# A nanobody against Cas2: review of the mutations

An arginine stood out on the target, a positive charge beside two tyrosines and a proline on a β-strand. That strand and a nearby helix formed the site on Cas2, a bacterial CRISPR-associated endoribonuclease. All structures and binding outcomes here were predicted, and none was measured.

Target sequence: MSGFYLICFDVHHPKRLRKIANEMENFGNRVQRSVFECHLETAQLADLQQRLETLMEPVADQVRYYPLCGKDKQRIIVDGLGQVSADPDFHLV

Starting nanobody: QVQLQESGGGLVQAGDSLRLSCAASGRTDNLQDMGWFRQAPGKEREFVAASGGNPRYADSVKGRFTISRNNAKNTVYLQMNSLKPEDTAVYYCVAVVLGPDEETGLDAVYVYWGQGTQVTVSS

Residues are numbered sequentially along each chain, without an antibody numbering scheme. In the starting model, the binder's CDR3 lay along the target strand from Arg64 to Pro67, while its framework covered the helix from Thr42 to Arg51. Each candidate was built from, and compared with, the best design so far, called the template.

## Candidate 1: D101W, A108W, V109M

With D101W, A108W and V109M, the nanobody was predicted to be a much weaker binder. In the template's CDR3, Asp101 formed a salt bridge with target Arg64, Ala108 grazed the strand, and Val109 made a backbone hydrogen bond with target Tyr65. The candidate had no reliable pose, perhaps because it lost that charge and added bulk.

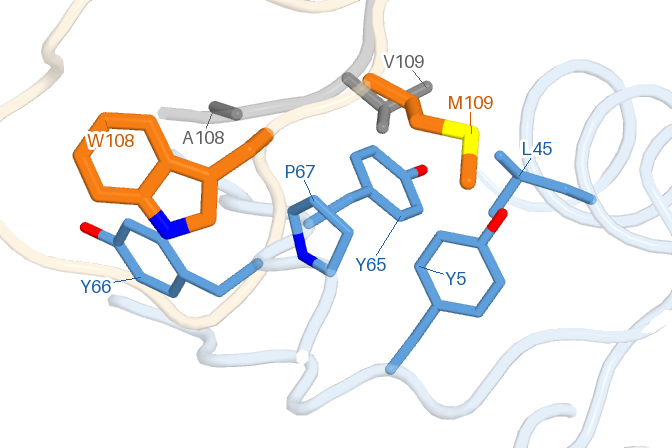
V109M and A108W are overlaid on the template's pose near target Tyr5, Leu45 and Tyr65 to Pro67, with old side chains gray, new ones orange and target residues blue. Dashes in these pictures mark polar contacts in a single prediction; the discussion ignores those that don't recur across predictions.

## Candidate 2: R56K, D107A

Once R56K and D107A were in the sequence, predicted affinity was essentially unchanged. Lysine preserved the CDR2 salt bridge to target Glu41, as another long, positive side chain might. In CDR3, Ala107 only brushed target Tyr66 and Pro67, as aspartate had. The template was retained.

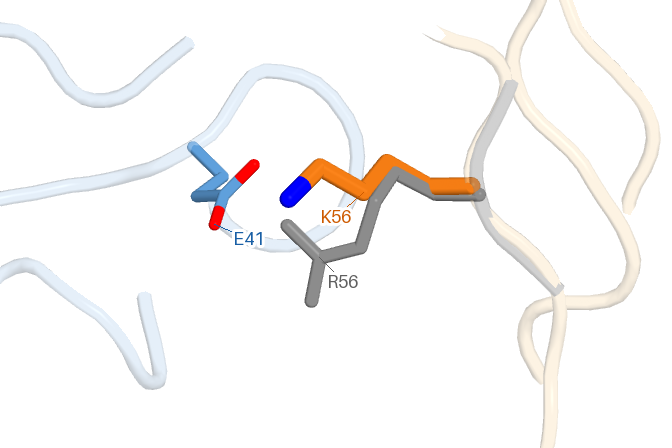
R56K is shown with target Glu41.

## Candidate 3: V96I, A108V

V96I and A108V together stabilized the modelled complex. In CDR3, Ile96 reached target Leu45 where valine had met Thr42. Val108 settled against target Tyr65 and Tyr66, turning alanine's marginal contact with the strand into real packing. The added nonpolar surface probably outweighed losses elsewhere, including binder Asp101's hydrogen bond to target Tyr66. This became the template.

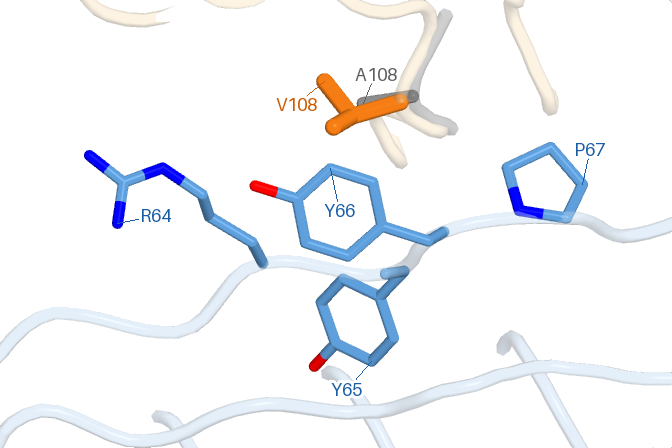
A108V is shown with target Arg64, Tyr65, Tyr66 and Pro67.

## Candidate 4: A50F, D107N

A50F with D107N appeared favorable to predicted binding. In CDR2, Ala50 had touched only target Thr42, whereas phenylalanine also covered Ala43 and Ala46. Such small helix side chains leave room for a flat ring. Binder Asn107 remained peripheral, so the ring was the likelier contributor, though it was not tested alone. Both were carried forward.

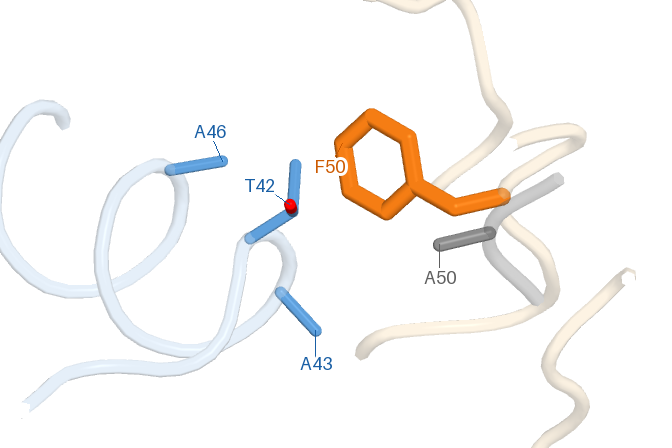
A50F is shown with target Thr42, Ala43 and Ala46.

## Candidate 5: D33Y, V108A

When D33Y and V108A were introduced, predicted binding declined sharply, and no dependable pose remained. Asp33 in CDR1 had rested against target Thr42, and binder Val108 against the strand's tyrosines. Earlier templates had accommodated Ala108, which made the replacement of Asp33 more suspect.

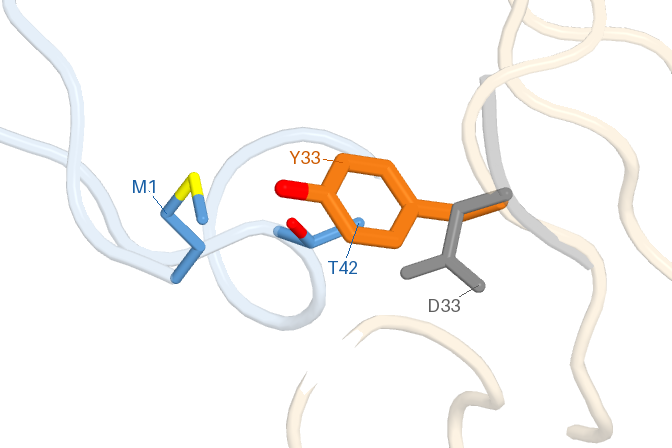
D33Y is overlaid on the template's pose near target Met1 and Thr42.

## Candidate 6: V109W, V111S

The V109W, V111S variant was computed to be a far weaker binder. In CDR3, Val109 had nestled among target Tyr5, Leu45 and Pro67, and Val111 against Ala46 and Gln49. The candidate could not be placed with confidence. Tryptophan may have overfilled one spot while serine removed nonpolar surface from the other.

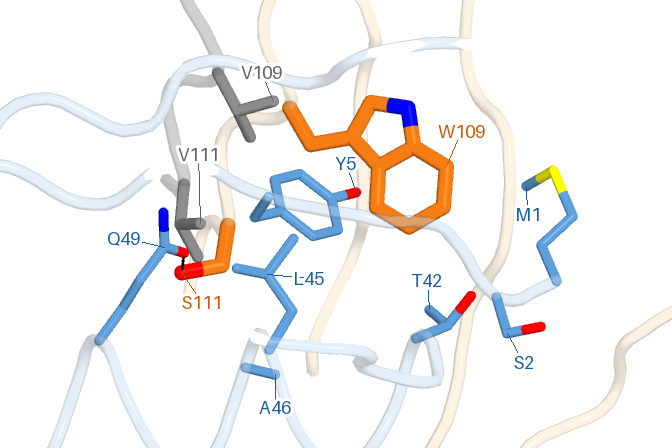
V109W and V111S are shown with target residues including Tyr5, Leu45, Ala46 and Gln49.

## Candidate 7: V94I, L106F, N107I

With V94I, L106F and N107I in CDR3, expected affinity was much lower. Ile94 made firmer contact with target Ala46, while binder Phe50 lost its own. Phe106 met target Tyr66 as leucine had, and Ile107 stayed peripheral. These modest shifts did not explain so large a drop.

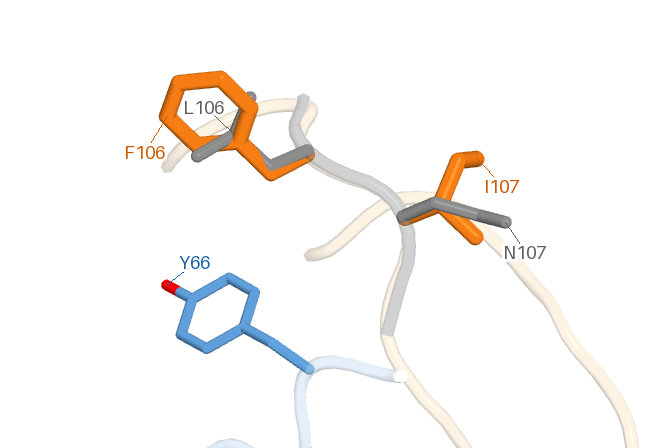
N107I and L106F are shown with target Tyr66.

## Candidate 8: F50I, D101S, V109F

F50I, D101S and V109F strongly destabilized the predicted complex, leaving no trustworthy pose. Together they removed the ring over the target helix and a charge paired with target Arg64, and enlarged the residue facing Tyr5 and Leu45. Any of these could have been responsible.

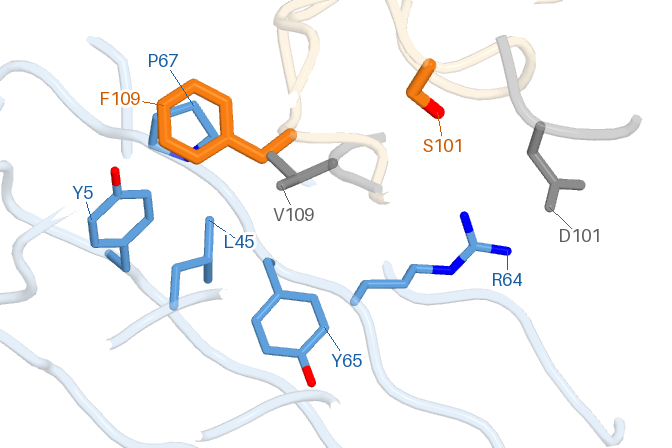
V109F and D101S are shown with target Tyr5, Leu45, Arg64, Tyr65 and Pro67.

## Candidate 9: D33T, I96K

D33T with I96K looked highly unfavorable to modelled binding. Both original residues had contacted target Thr42, and the candidate's placement was uncertain. Lysine may have put a charge where a nonpolar side chain had been sheltered, although losing binder Asp33 could also have mattered.

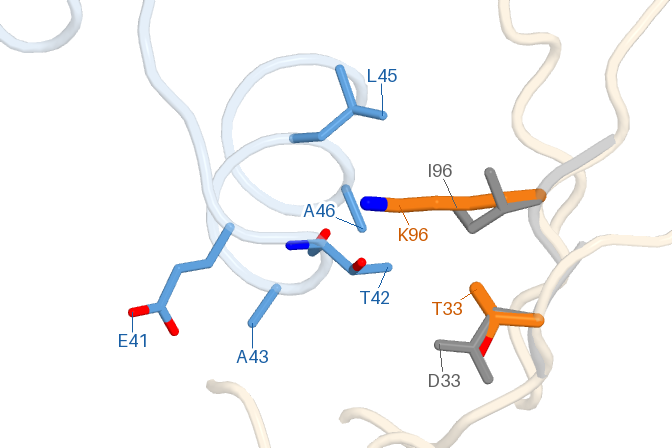
I96K and D33T are overlaid on the template's pose near target Glu41, Thr42, Ala43, Leu45 and Ala46.

## Candidate 10: F50S, V111Y

On introducing F50S and V111Y, predicted binding fell steeply, with no credible pose. Binder Phe50 and Val111 had both contacted target Ala46. Since alanine had been tolerated at position 50, small size alone was an unlikely cause. Serine's polarity or tyrosine's bulk may have contributed.

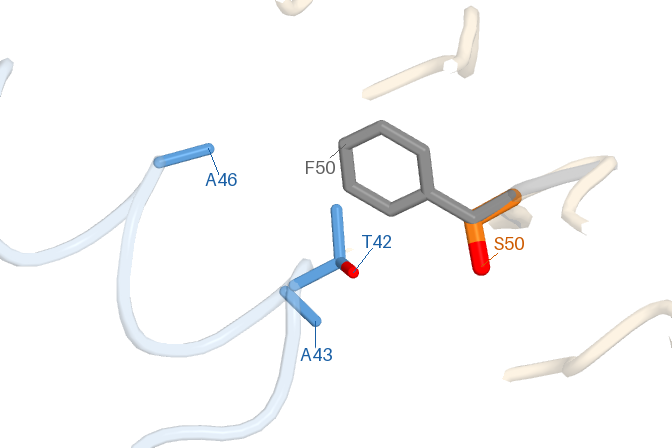
F50S is overlaid on the template's pose near target Thr42, Ala43 and Ala46.

## Candidate 11: D33Y, F50Y

Carrying D33Y and F50Y, the nanobody was predicted to bind far more weakly. Both positions had faced target Thr42, where tyrosines might crowd each other, but no reliable pose emerged to check this. D33Y had already appeared in a poor candidate, so the extra hydroxyl at binder position 50 could not be singled out.

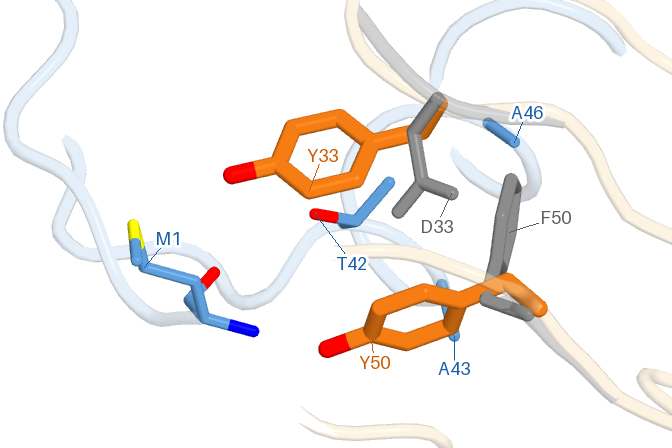
D33Y and F50Y are overlaid on the template's pose near target Met1, Thr42, Ala43 and Ala46.

## Candidate 12: D33T, F50G

Once D33T and F50G were present, computed affinity was far lower and the pose unresolved. Glycine gave up all side-chain cover of target Thr42, Ala43 and Ala46. This was also another poor result without binder Asp33, hinting that its short acidic side chain mattered beside Thr42.

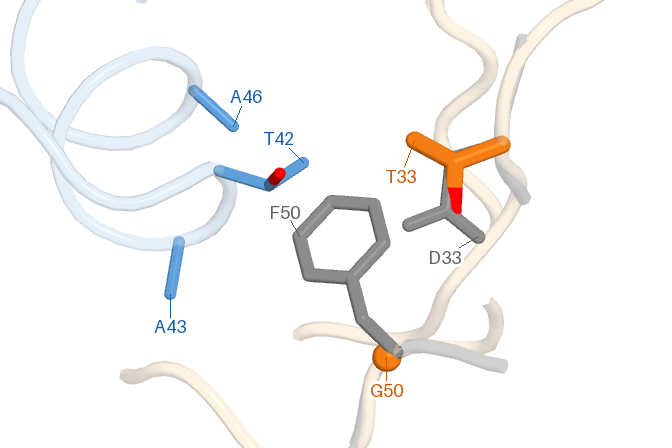
D33T and F50G are overlaid on the template's pose near target Thr42, Ala43 and Ala46.

## Candidate 13: I96T, N107G

I96T and N107G destabilized the modelled complex, though less severely. The smaller, more polar Thr96 only grazed target Thr42. Gly107 remained peripheral, and neighboring Val108 lost contact with target Tyr65, possibly because glycine loosened the loop. Regained hydrogen bonds from binder Asp33 and Asp101 apparently did not compensate.

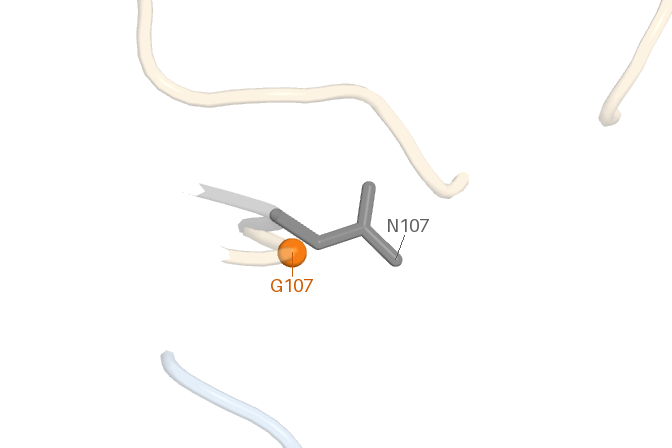
N107G is shown, with no target residue close enough to be drawn.

## Candidate 14: R56Q, L98I, N107D

R56Q, L98I and N107D seemed favorable to predicted binding. Gln56 gave up the salt bridge to target Glu41, suggesting that it was dispensable. In CDR3, Ile98 kept leucine's contact with target Pro67, and Asp107 stayed at the edge. Binder Val109 gained packing against target Tyr65, while Val111 lost Ala46. The contacts did not clearly explain the gain. This became the template.

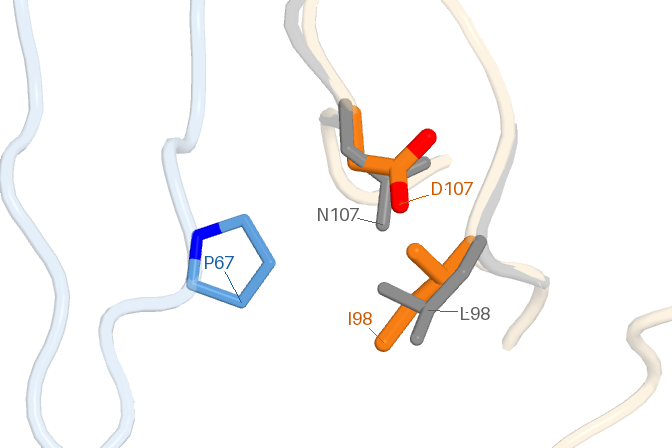
N107D and L98I are shown with target Pro67.

## Candidate 15: E103L, D107S, V108D

When E103L, D107S and V108D entered CDR3, predicted binding declined greatly. Leu103 lost glutamate's salt bridge to target Arg64, while Ser107 met Pro67. Asp108 formed its own bridge to Arg64 and a hydrogen bond to the Tyr65 backbone, but gave up valine's packing against the tyrosines. The new polar contacts apparently could not offset the losses.

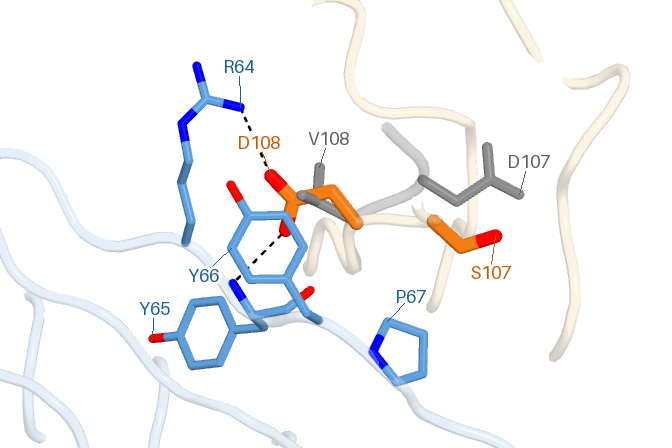
V108D and D107S are shown with target Arg64, Tyr65, Tyr66 and Pro67.

## Candidate 16: I98P, D101P

The I98P, D101P variant was modelled as a much weaker binder. Neither proline held the earlier contacts, with target Pro67 and Arg64 respectively. Binder Glu103 also lost its salt bridge, and Val108 and Val109 lost some packing. Proline restricts the backbone, so the pair probably reshaped CDR3.

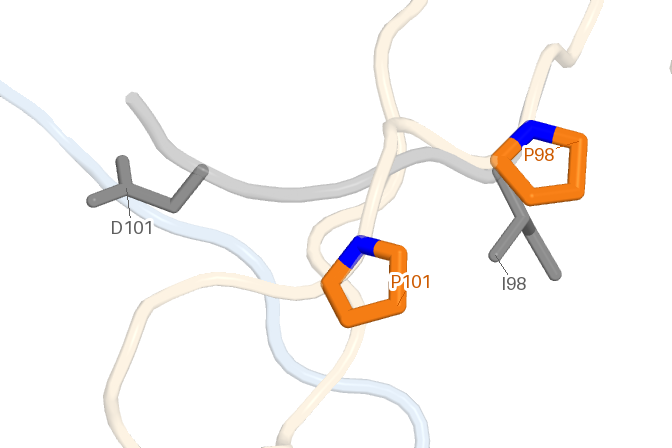
D101P and I98P are shown with the template overlaid on the candidate's pose and no target residue close enough to be drawn.

## Candidate 17: L106F, V108N, V109I

With L106F, V108N and V109I in place, predicted affinity was far lower. Phe106 and Ile109 kept their predecessors' contacts. Asn108 hydrogen-bonded to the backbone of target Tyr65 but lost Tyr66. A polar residue may have suited that aromatic surface poorly, although L106F had also accompanied an earlier large drop.

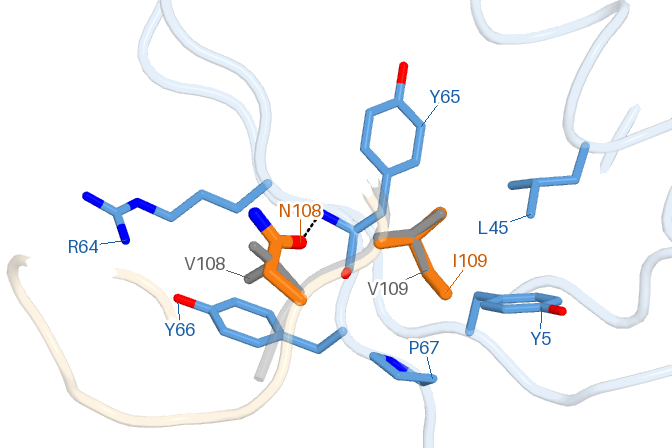
V109I and V108N are shown with target Tyr5, Leu45 and Arg64 to Pro67.

## Candidate 18: I96R, E103N

I96R and E103N greatly destabilized the computed complex, and no convincing pose was found. Arginine put a long, charged side chain where isoleucine had met target Thr42, echoing the earlier lysine. Asparagine removed a charge paired with target Arg64. Their effects could not be separated.

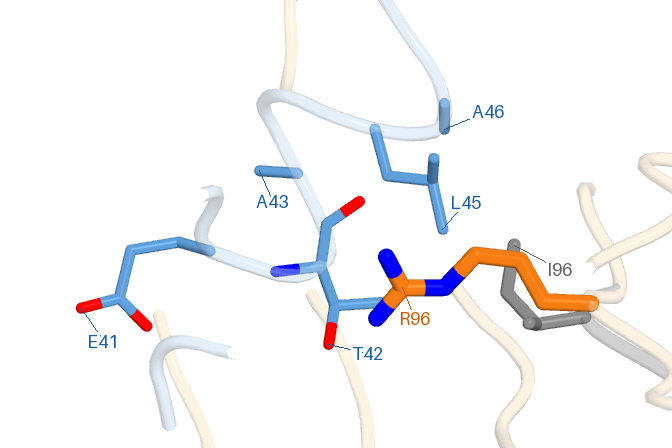
I96R is overlaid on the template's pose near target Glu41, Thr42, Ala43, Leu45 and Ala46.

## The resulting design

Candidate 14 was the best overall, carrying A50F, R56Q, V96I, L98I and A108V, with position 107 back at aspartate. It was predicted to bind far better than the starting nanobody, although its interface was modelled with only moderate confidence.

Final sequence: QVQLQESGGGLVQAGDSLRLSCAASGRTDNLQDMGWFRQAPGKEREFVAFSGGNPQYADSVKGRFTISRNNAKNTVYLQMNSLKPEDTAVYYCVAIVIGPDEETGLDVVYVYWGQGTQVTVSS

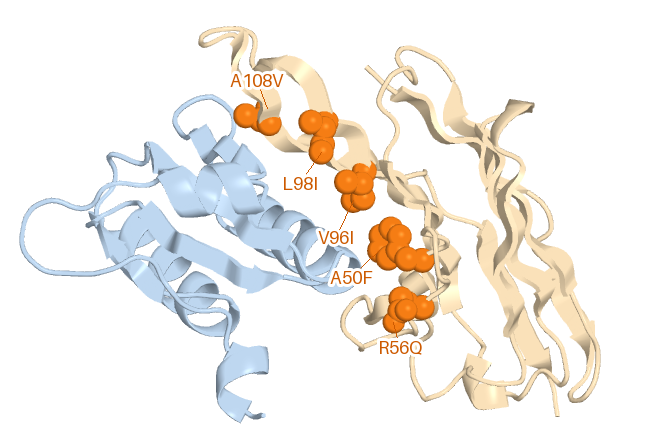
The final complex is shown with the target pale blue, the binder pale orange and side chains that differ from the start as orange spheres.

## What this target wanted from a binder

No mutation was tested alone, so these preferences were inferred from combinations.

Along the target strand, the predictions favored acidic residues at binder positions 101 and 103, paired with Arg64, and aliphatic residues beside them. Binder Ile98 met target Pro67, Leu106 met Tyr66, and Val108 met Tyr65 and Tyr66. Binder Val109 joined the Tyr65 backbone while fitting among target Tyr5, Leu45 and Pro67.

Over the target helix, the predictions favored binder Phe50 across Thr42, Ala43 and Ala46, with Ile96, Val111 and the original Asp33. The unmutated framework residues Phe37, Arg45, Phe47 and Trp113 covered more of the helix, and binder Glu44 paired with target Arg51. Binder positions 56 and 107 appeared more permissive.

The predictions disfavored candidates with charged or polar residues at binder positions 96 and 108, anything larger than valine at 109, phenylalanine at 106, or prolines at 98 and 101. They also disfavored every candidate that replaced the binder's Asp33, Phe50, Asp101, Glu103 or Val111.